Student: What are the two sequences?

Tutor: The target is a RapZ C-terminal domain-containing protein from Pseudonocardiaceae, possibly a single domain of it: MTFHLTSFGYLHGTPPTADRVEDVRDRLRDPAAARDILDLDGHHPRVQAVVLNTPGAIQLLDNLVNYCELPATPNRIAIGCAGGRHRAPSLTELLAGLLRGRGHQVTVEHRDVHRPRVLHPN

The starting binder is an antibody Fv, numbered sequentially along its heavy and light chains: VH: QVQLLESGGKLVKPGGSLRLSCAASGFTIGDDLMIWIRQAPGKGLEWISYIKRYTGEKIYADSLMGRFTISRDNAKNSLYLQMNSLRTEDTAVYYCARQSRLTYSPDYPLGTWDHWGQGTLVTVSS VL: DIVMTQSPLSLPVTPGEPASISCRSSQSLEESDSSLYVEWYLQKPGQSPQLLIYLSFVRASGVPDRFSGSGSGTDFTLKISRVEAEDAGVYYCMQVYDRPHTFGGGTKVEIK

Predicted structure:
Amino acid sequence: MTFHLTSFGYLHGTPPTADRVEDVRDRLRDPAAARDILDLDGHHPRVQAVVLNTPGAIQLLDNLVNYCELPATPNRIAIGCAGGRHRAPSLTELLAGLLRGRGHQVTVEHRDVHRPRVLHPN
Amino acid sequence: QVQLLESGGKLVKPGGSLRLSCAASGFTIGDDLMIWIRQAPGKGLEWISYIKRYTGEKIYADSLMGRFTISRDNAKNSLYLQMNSLRTEDTAVYYCARQSRLTYSPDYPLGTWDHWGQGTLVTVSS
Amino acid sequence: DIVMTQSPLSLPVTPGEPASISCRSSQSLEESDSSLYVEWYLQKPGQSPQLLIYLSFVRASGVPDRFSGSGSGTDFTLKISRVEAEDAGVYYCMQVYDRPHTFGGGTKVEIK
Repeated sequence: MTFHLTSFGYLHGTPPTADRVEDVRDRLRDPAAARDILDLDGHHPRVQAVVLNTPGAIQLLDNLVNYCELPATPNRIAIGCAGGRHRAPSLTELLAGLLRGRGHQVTVEHRDVHRPRVLHPN
Repeated sequence: QVQLLESGGKLVKPGGSLRLSCAASGFTIGDDLMIWIRQAPGKGLEWISYIKRYTGEKIYADSLMGRFTISRDNAKNSLYLQMNSLRTEDTAVYYCARQSRLTYSPDYPLGTWDHWGQGTLVTVSS
Repeated sequence: DIVMTQSPLSLPVTPGEPASISCRSSQSLEESDSSLYVEWYLQKPGQSPQLLIYLSFVRASGVPDRFSGSGSGTDFTLKISRVEAEDAGVYYCMQVYDRPHTFGGGTKVEIK
């Protein structure tokens, strides 16, 4: 069975259809570390390192791996942050690496990682 | 403490069969992803097969051509490798290994092969 | 199957000096421009392999910070900033991008 992982930004629309939608908007805040990576995206190793070292990130990834390995067959996981550029893509890539390391087949889609920032009208 | 102990390696003639065992202690074998890896004398490591936690889905290296079967017995807390139609190139030390258990603790590594047995030597020779 | 090619095959190193081990894959190990699909193992003489690095760059528990991993696409590197006598052994990369997971041929690090 192949796991299908999608990252997205809540500012760019509703969550994708998935068996589990994980909202990380408030979990991965580290203002001092985030300043170094603002112009990068979640594919960059420095962004991934910052996200991985955020308190709770390892526990969240552990929870998601355990969810994927339940005897039932949930195979569509979506991870969302506000803009869909840093936290959600980074966590999605880290989860993909962990699942592949555990012998799973995985696909990854980043819905919003390259989309322009959303400016609020008015 | 996690321990893995392989056994059953011996001298076997080409075309023969052999079953290797891997006894686990310190964890429940069905709760983790288990793997067999081999190392021919003076050579590098070669991935053979693994069995997924819970469901027991089995994956094999294509090079084995259906000659080997991985299995586990949760009641005996043991992993097995049944090897059939053995060839001289199957001569190797065979290791069982466990992928690390994910935890909610940041002190433990995620998703890697962190515990290996000491290995058991299989020799295939006339 | 994905072939992992390591270089050098043998690496004599003076204690206290840096070491660098290269691993190249026969195809790109990228998903969505990320390459988190390499692990590094050390097999010391007479011992089973032990994990050093996973997710291409993350040190396993208990691994000293003198070890670091990097790379993307087809090219991956393990670096030891200051080699110590206990670092002697054979180093293996392994790809976990596609099944079956495959090892490199190994790099023997010898302490002079």

Student: Where does it sit?

Tutor: Mainly on helices. The light chain covers the target's helical stretch from E93 to G101, reaching Q48, A49 and L52 nearby and the strand at V108. The heavy chain meets target I58, D62, N66 and E69, along with R102 and the loop at G103 and H104. All structures and effects here are computed, from predicted complexes assessed at their interface, and none is measured.

Student: What does D to L at light position 98 do?

Tutor: Affinity is expected to stay about the same. This CDR-L3 aspartate only grazes target R100, and so does leucine. The charge apparently contributes little from there, so we keep the starting sequence as the working design, against which each variant is judged.

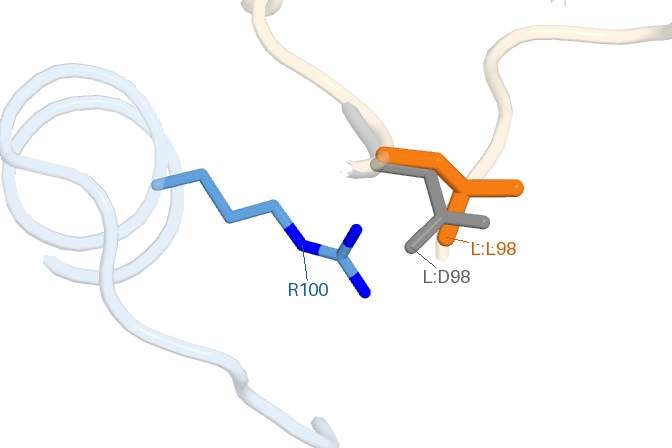
D to L at light position 98 beside target R100, with the old side chain gray, the new one orange and the target blue. Dashes in these pictures mark polar contacts in a single prediction; a bond that most other predictions lack is treated as absent in the text.

Student: And L to M at light position 36?

Tutor: That is predicted to weaken binding, so leucine stays. In CDR-L1, either residue rests against target Q48, E93 and L94, and the variant even adds a contact between heavy L110 and target D62. The contacts don't explain the loss, though flexible methionine may fill the space less snugly than branched leucine.

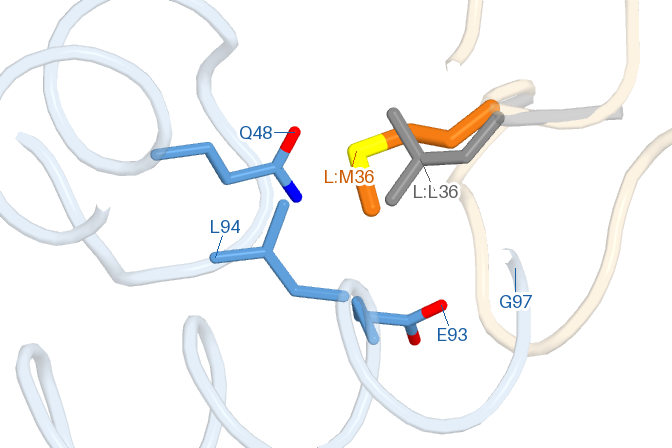
L to M at light position 36, with target Q48, E93, L94 and G97.

Student: What about L to H at light position 55?

Tutor: It is expected to reduce affinity sharply, and no reliable bound arrangement emerges. The CDR-L2 leucine lies against target G97 and L98. Glycine has no side chain, so the helix can be approached closely there, and a flat, polar ring probably fits that surface poorly. We keep leucine.

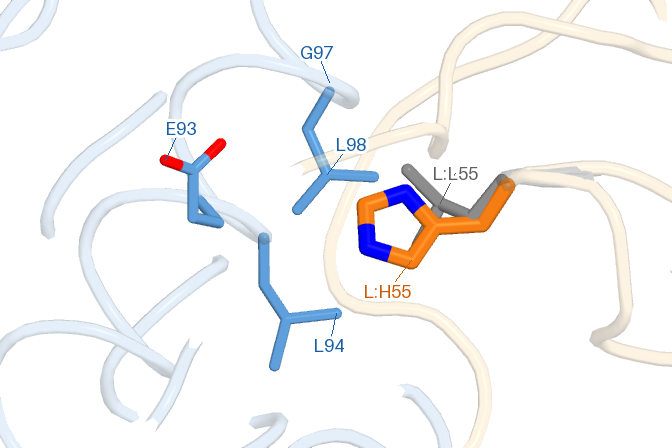
L to H at light position 55, overlaid on the earlier design's pose, with target E93, L94, G97 and L98.

Student: How does E to H at light position 31 fare?

Tutor: Binding is predicted to weaken greatly, with the placement of the antibody left uncertain. The CDR-L1 glutamate forms a salt bridge with target R100, touches target V108 and hydrogen bonds to its backbone. Histidine lacks the negative charge and presumably cannot link helix and strand that way, so glutamate remains.

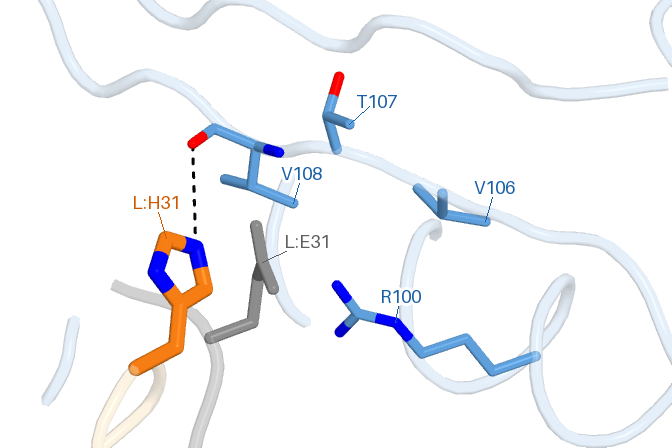
E to H at light position 31, with target R100, V106, T107 and V108.

Student: What happens with L to W at heavy position 33?

Tutor: No real change in affinity is expected. Leucine in CDR-H1 touches target R102, while tryptophan also reaches E69, G103 and H104 and hydrogen bonds to E69. However, heavy K52 loses its hydrogen bond and packing with target H104. Gains and losses may cancel, and the substitution is not adopted.

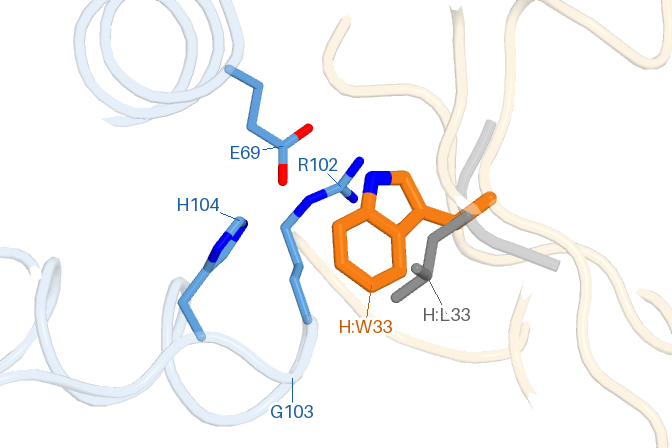
L to W at heavy position 33, with target E69, R102, G103 and H104.

Student: And Y to W at light position 37?

Tutor: This variant is predicted to weaken binding severely, and its pose cannot be trusted. The CDR-L1 tyrosine sits against target G97 and R100. Tryptophan is aromatic too, but its double ring may be too broad so close to the helix. Tyrosine is retained.

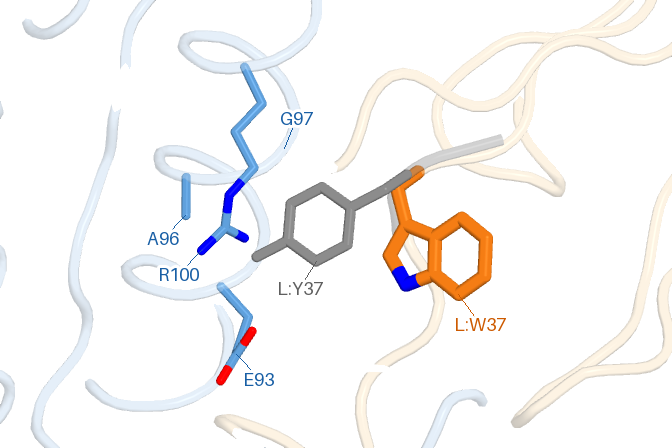
Y to W at light position 37, with target E93, A96, G97 and R100.

Student: What does D to N at light position 98 give?

Tutor: Essentially unchanged predicted binding, so aspartate stays. Asparagine keeps the shape, drops the charge and likewise just brushes target R100. Together with the leucine variant, this suggests a position at the margin of the interface.

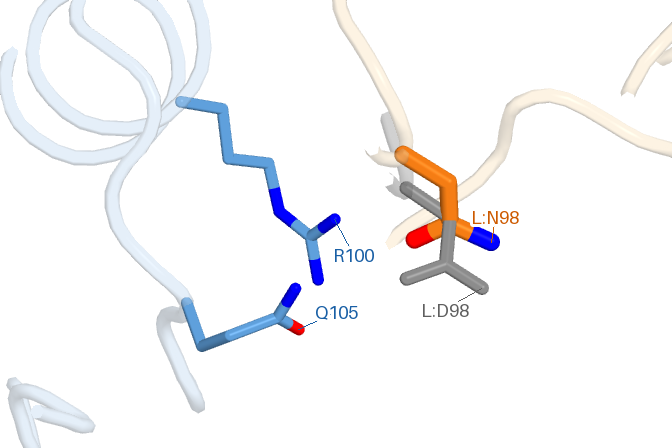
D to N at light position 98, with target R100 and Q105.

Student: How about L to M at light position 55?

Tutor: A large reduction in affinity is expected, without a dependable model of the complex. Methionine is hydrophobic, so polarity alone cannot account for both results at this position. Leucine's particular shape seems to matter against target G97 and L98, and we keep it.

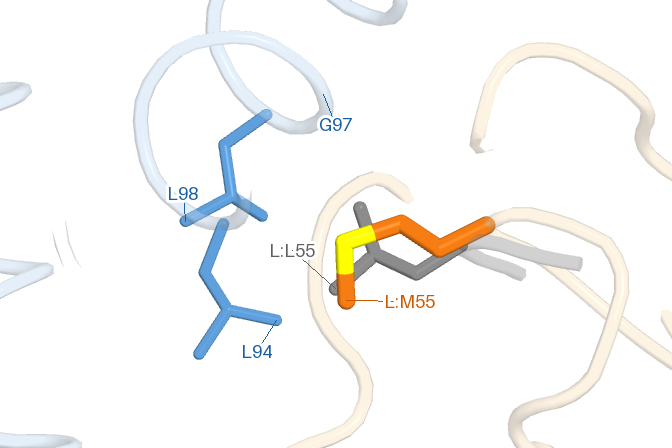
L to M at light position 55, with target L94, G97 and L98.

Student: What is the effect of S to D at light position 32?

Tutor: It is predicted to weaken binding. The CDR-L1 serine touches target V108 and hydrogen bonds to its backbone. Aspartate loses those contacts, keeps the bond from its own backbone to target H43, and puts a negative charge near target E93. Repulsion and lost strand contact probably outweigh a new contact between heavy L102 and target I58. Serine stays.

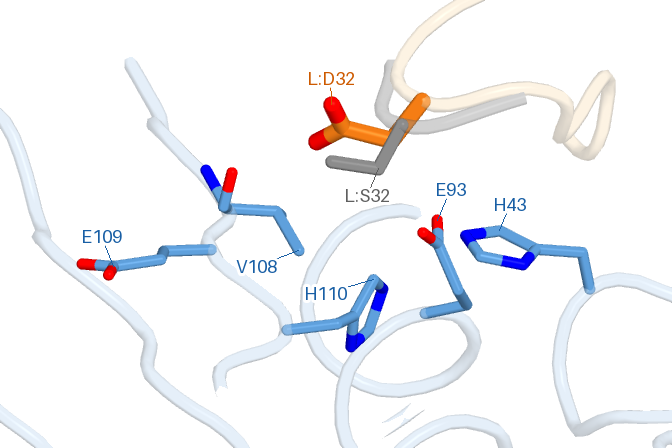
S to D at light position 32, with target H43, E93, V108, E109 and H110.

Student: And F to V at light position 57?

Tutor: Valine is expected to reduce affinity and is not kept. The CDR-L2 phenylalanine rests on target A49, whereas valine, apparently too short, makes no lasting contact. Elsewhere, light S32 loses its hydrogen bond to target V108, and heavy Y54 leaves target P71.

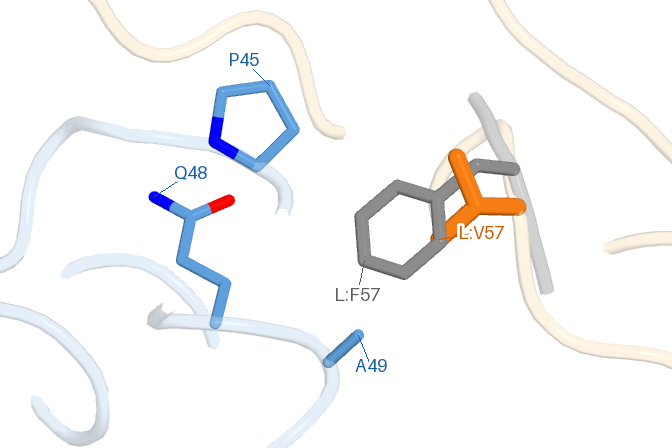
F to V at light position 57, with target P45, Q48 and A49.

Student: What about S to T at light position 34?

Tutor: Predicted binding holds about level, so serine remains. This CDR-L1 serine hydrogen bonds to target Q48 and E93; threonine keeps the E93 bond and touches target H43. Light S32 gives up target H43 and V108 for a hydrogen bond to E93, while heavy L102 and L110 gain contact with target I58 and D62, respectively. It looks like an even exchange.

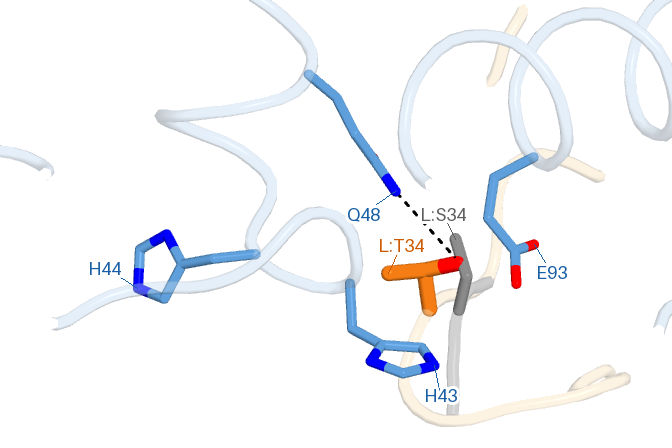
S to T at light position 34, with target H43, H44, Q48 and E93.

Student: How does R to N at heavy position 53 compare?

Tutor: Little difference in affinity is expected. The CDR-H2 arginine forms a salt bridge with target E69 and a hydrogen bond to target N66, but lies near the positive target R102. Asparagine hydrogen bonds to E69 without that repulsion, and heavy R101 takes over the bond to N66. These shifts plausibly balance, and arginine stays.

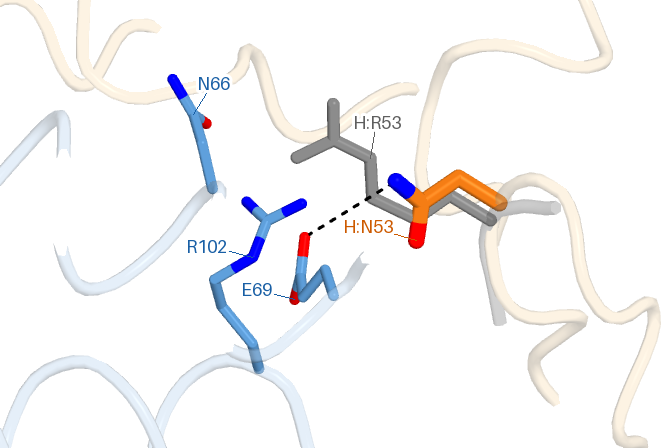
R to N at heavy position 53, with target N66, E69 and R102.

Student: What does F to W at light position 57 do?

Tutor: It is predicted to strengthen binding. Where phenylalanine touches only target A49, tryptophan spreads across Q48, A49 and L52. Considering valine as well, this helical patch seems to reward a broad side chain that covers more surface. The variant becomes the working design.

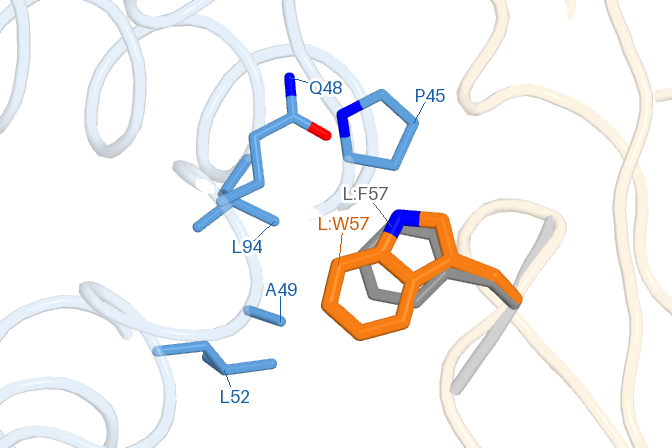
F to W at light position 57, with target P45, Q48, A49, L52 and L94.

Student: With that tryptophan in place, what about S to D at light position 32?

Tutor: Again it is expected to reduce affinity. Aspartate keeps the backbone bond to target H43 but loses target V108 and sits near the like charge of E93. Light E31 also stops packing against V108, although light S34 gains a hydrogen bond to E93. The mismatch seems to persist, so we retain serine.

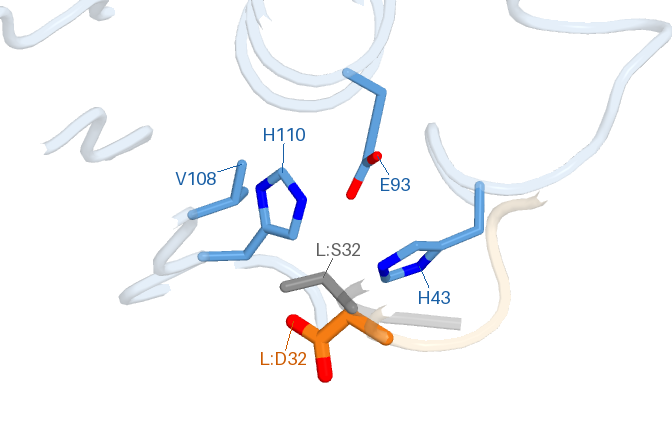
S to D at light position 32, with target H43, E93, V108 and H110.

Student: And S to N at light position 34?

Tutor: The prediction is weaker binding, and serine stays. In the working design, serine simply rests against target E93. Asparagine does so too and adds a hydrogen bond to the backbone of target H43, so the contacts leave the loss unexplained. Since threonine is tolerated in the earlier background, a small hydroxyl side chain may suit this spot better.

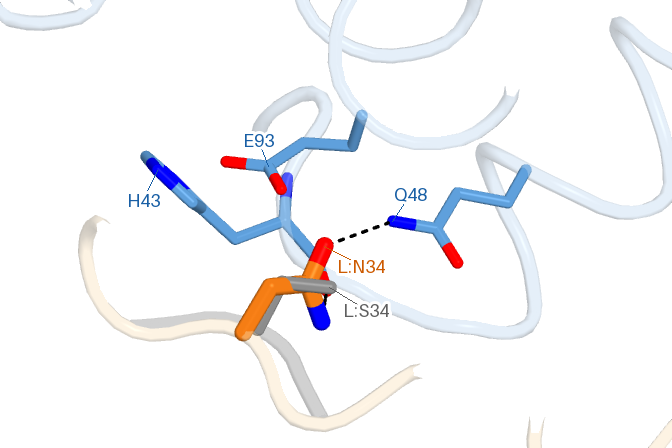
S to N at light position 34, with target H43, Q48 and E93.

Student: What happens with H to W at light position 101?

Tutor: That substitution is expected to enhance affinity, and it joins the working design. The CDR-L3 histidine touches target G101 and hydrogen bonds to the backbone of target R100. Tryptophan gives up that bond but lies across target G101 and G103. Covering the backbone these glycines expose probably outweighs the lost bond, even as light L36 releases target Q48 and light R99 releases target Q105.

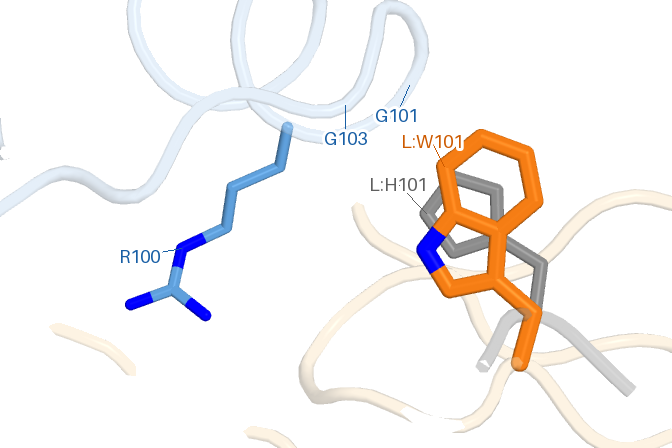
H to W at light position 101, with target R100, G101 and G103.

Student: Which design comes out best overall?

Tutor: The one carrying F to W at light position 57 and H to W at light position 101. It is predicted to bind far more strongly than the start, with a confidently modelled interface: VH: QVQLLESGGKLVKPGGSLRLSCAASGFTIGDDLMIWIRQAPGKGLEWISYIKRYTGEKIYADSLMGRFTISRDNAKNSLYLQMNSLRTEDTAVYYCARQSRLTYSPDYPLGTWDHWGQGTLVTVSS VL: DIVMTQSPLSLPVTPGEPASISCRSSQSLEESDSSLYVEWYLQKPGQSPQLLIYLSWVRASGVPDRFSGSGSGTDFTLKISRVEAEDAGVYYCMQVYDRPWTFGGGTKVEIK

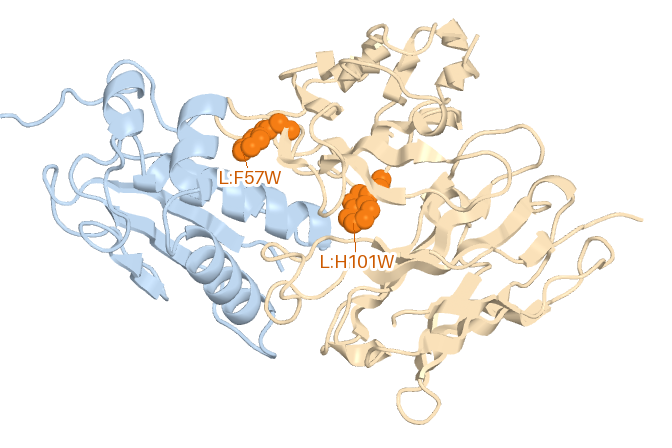
The whole final complex, with the target pale blue, the binder pale orange and the substituted side chains as orange spheres.

Student: So what does this target want from a binder?

Tutor: The predictions favor a close fit along the target helix from E93 to G101: leucine at light positions 36 and 55, tyrosine at light 37, and glutamate at light 31 to pair with target R100. They favor tryptophan on either side, at light 57 over target Q48 and A49 and at light 101 over target G101 and G103. Near target E93, small hydroxyl side chains suit light 32 and 34.

Heavy positions 33 and 53 contact the target around E69 and R102 but accept the alternatives tried without predicted gain, as does the peripheral light 98. The predictions argue against reshaping the residues that lie on target G97, removing the charged partner of R100, placing an acid near E93 or shrinking light 57. Extra contacts alone do not ensure stronger predicted binding.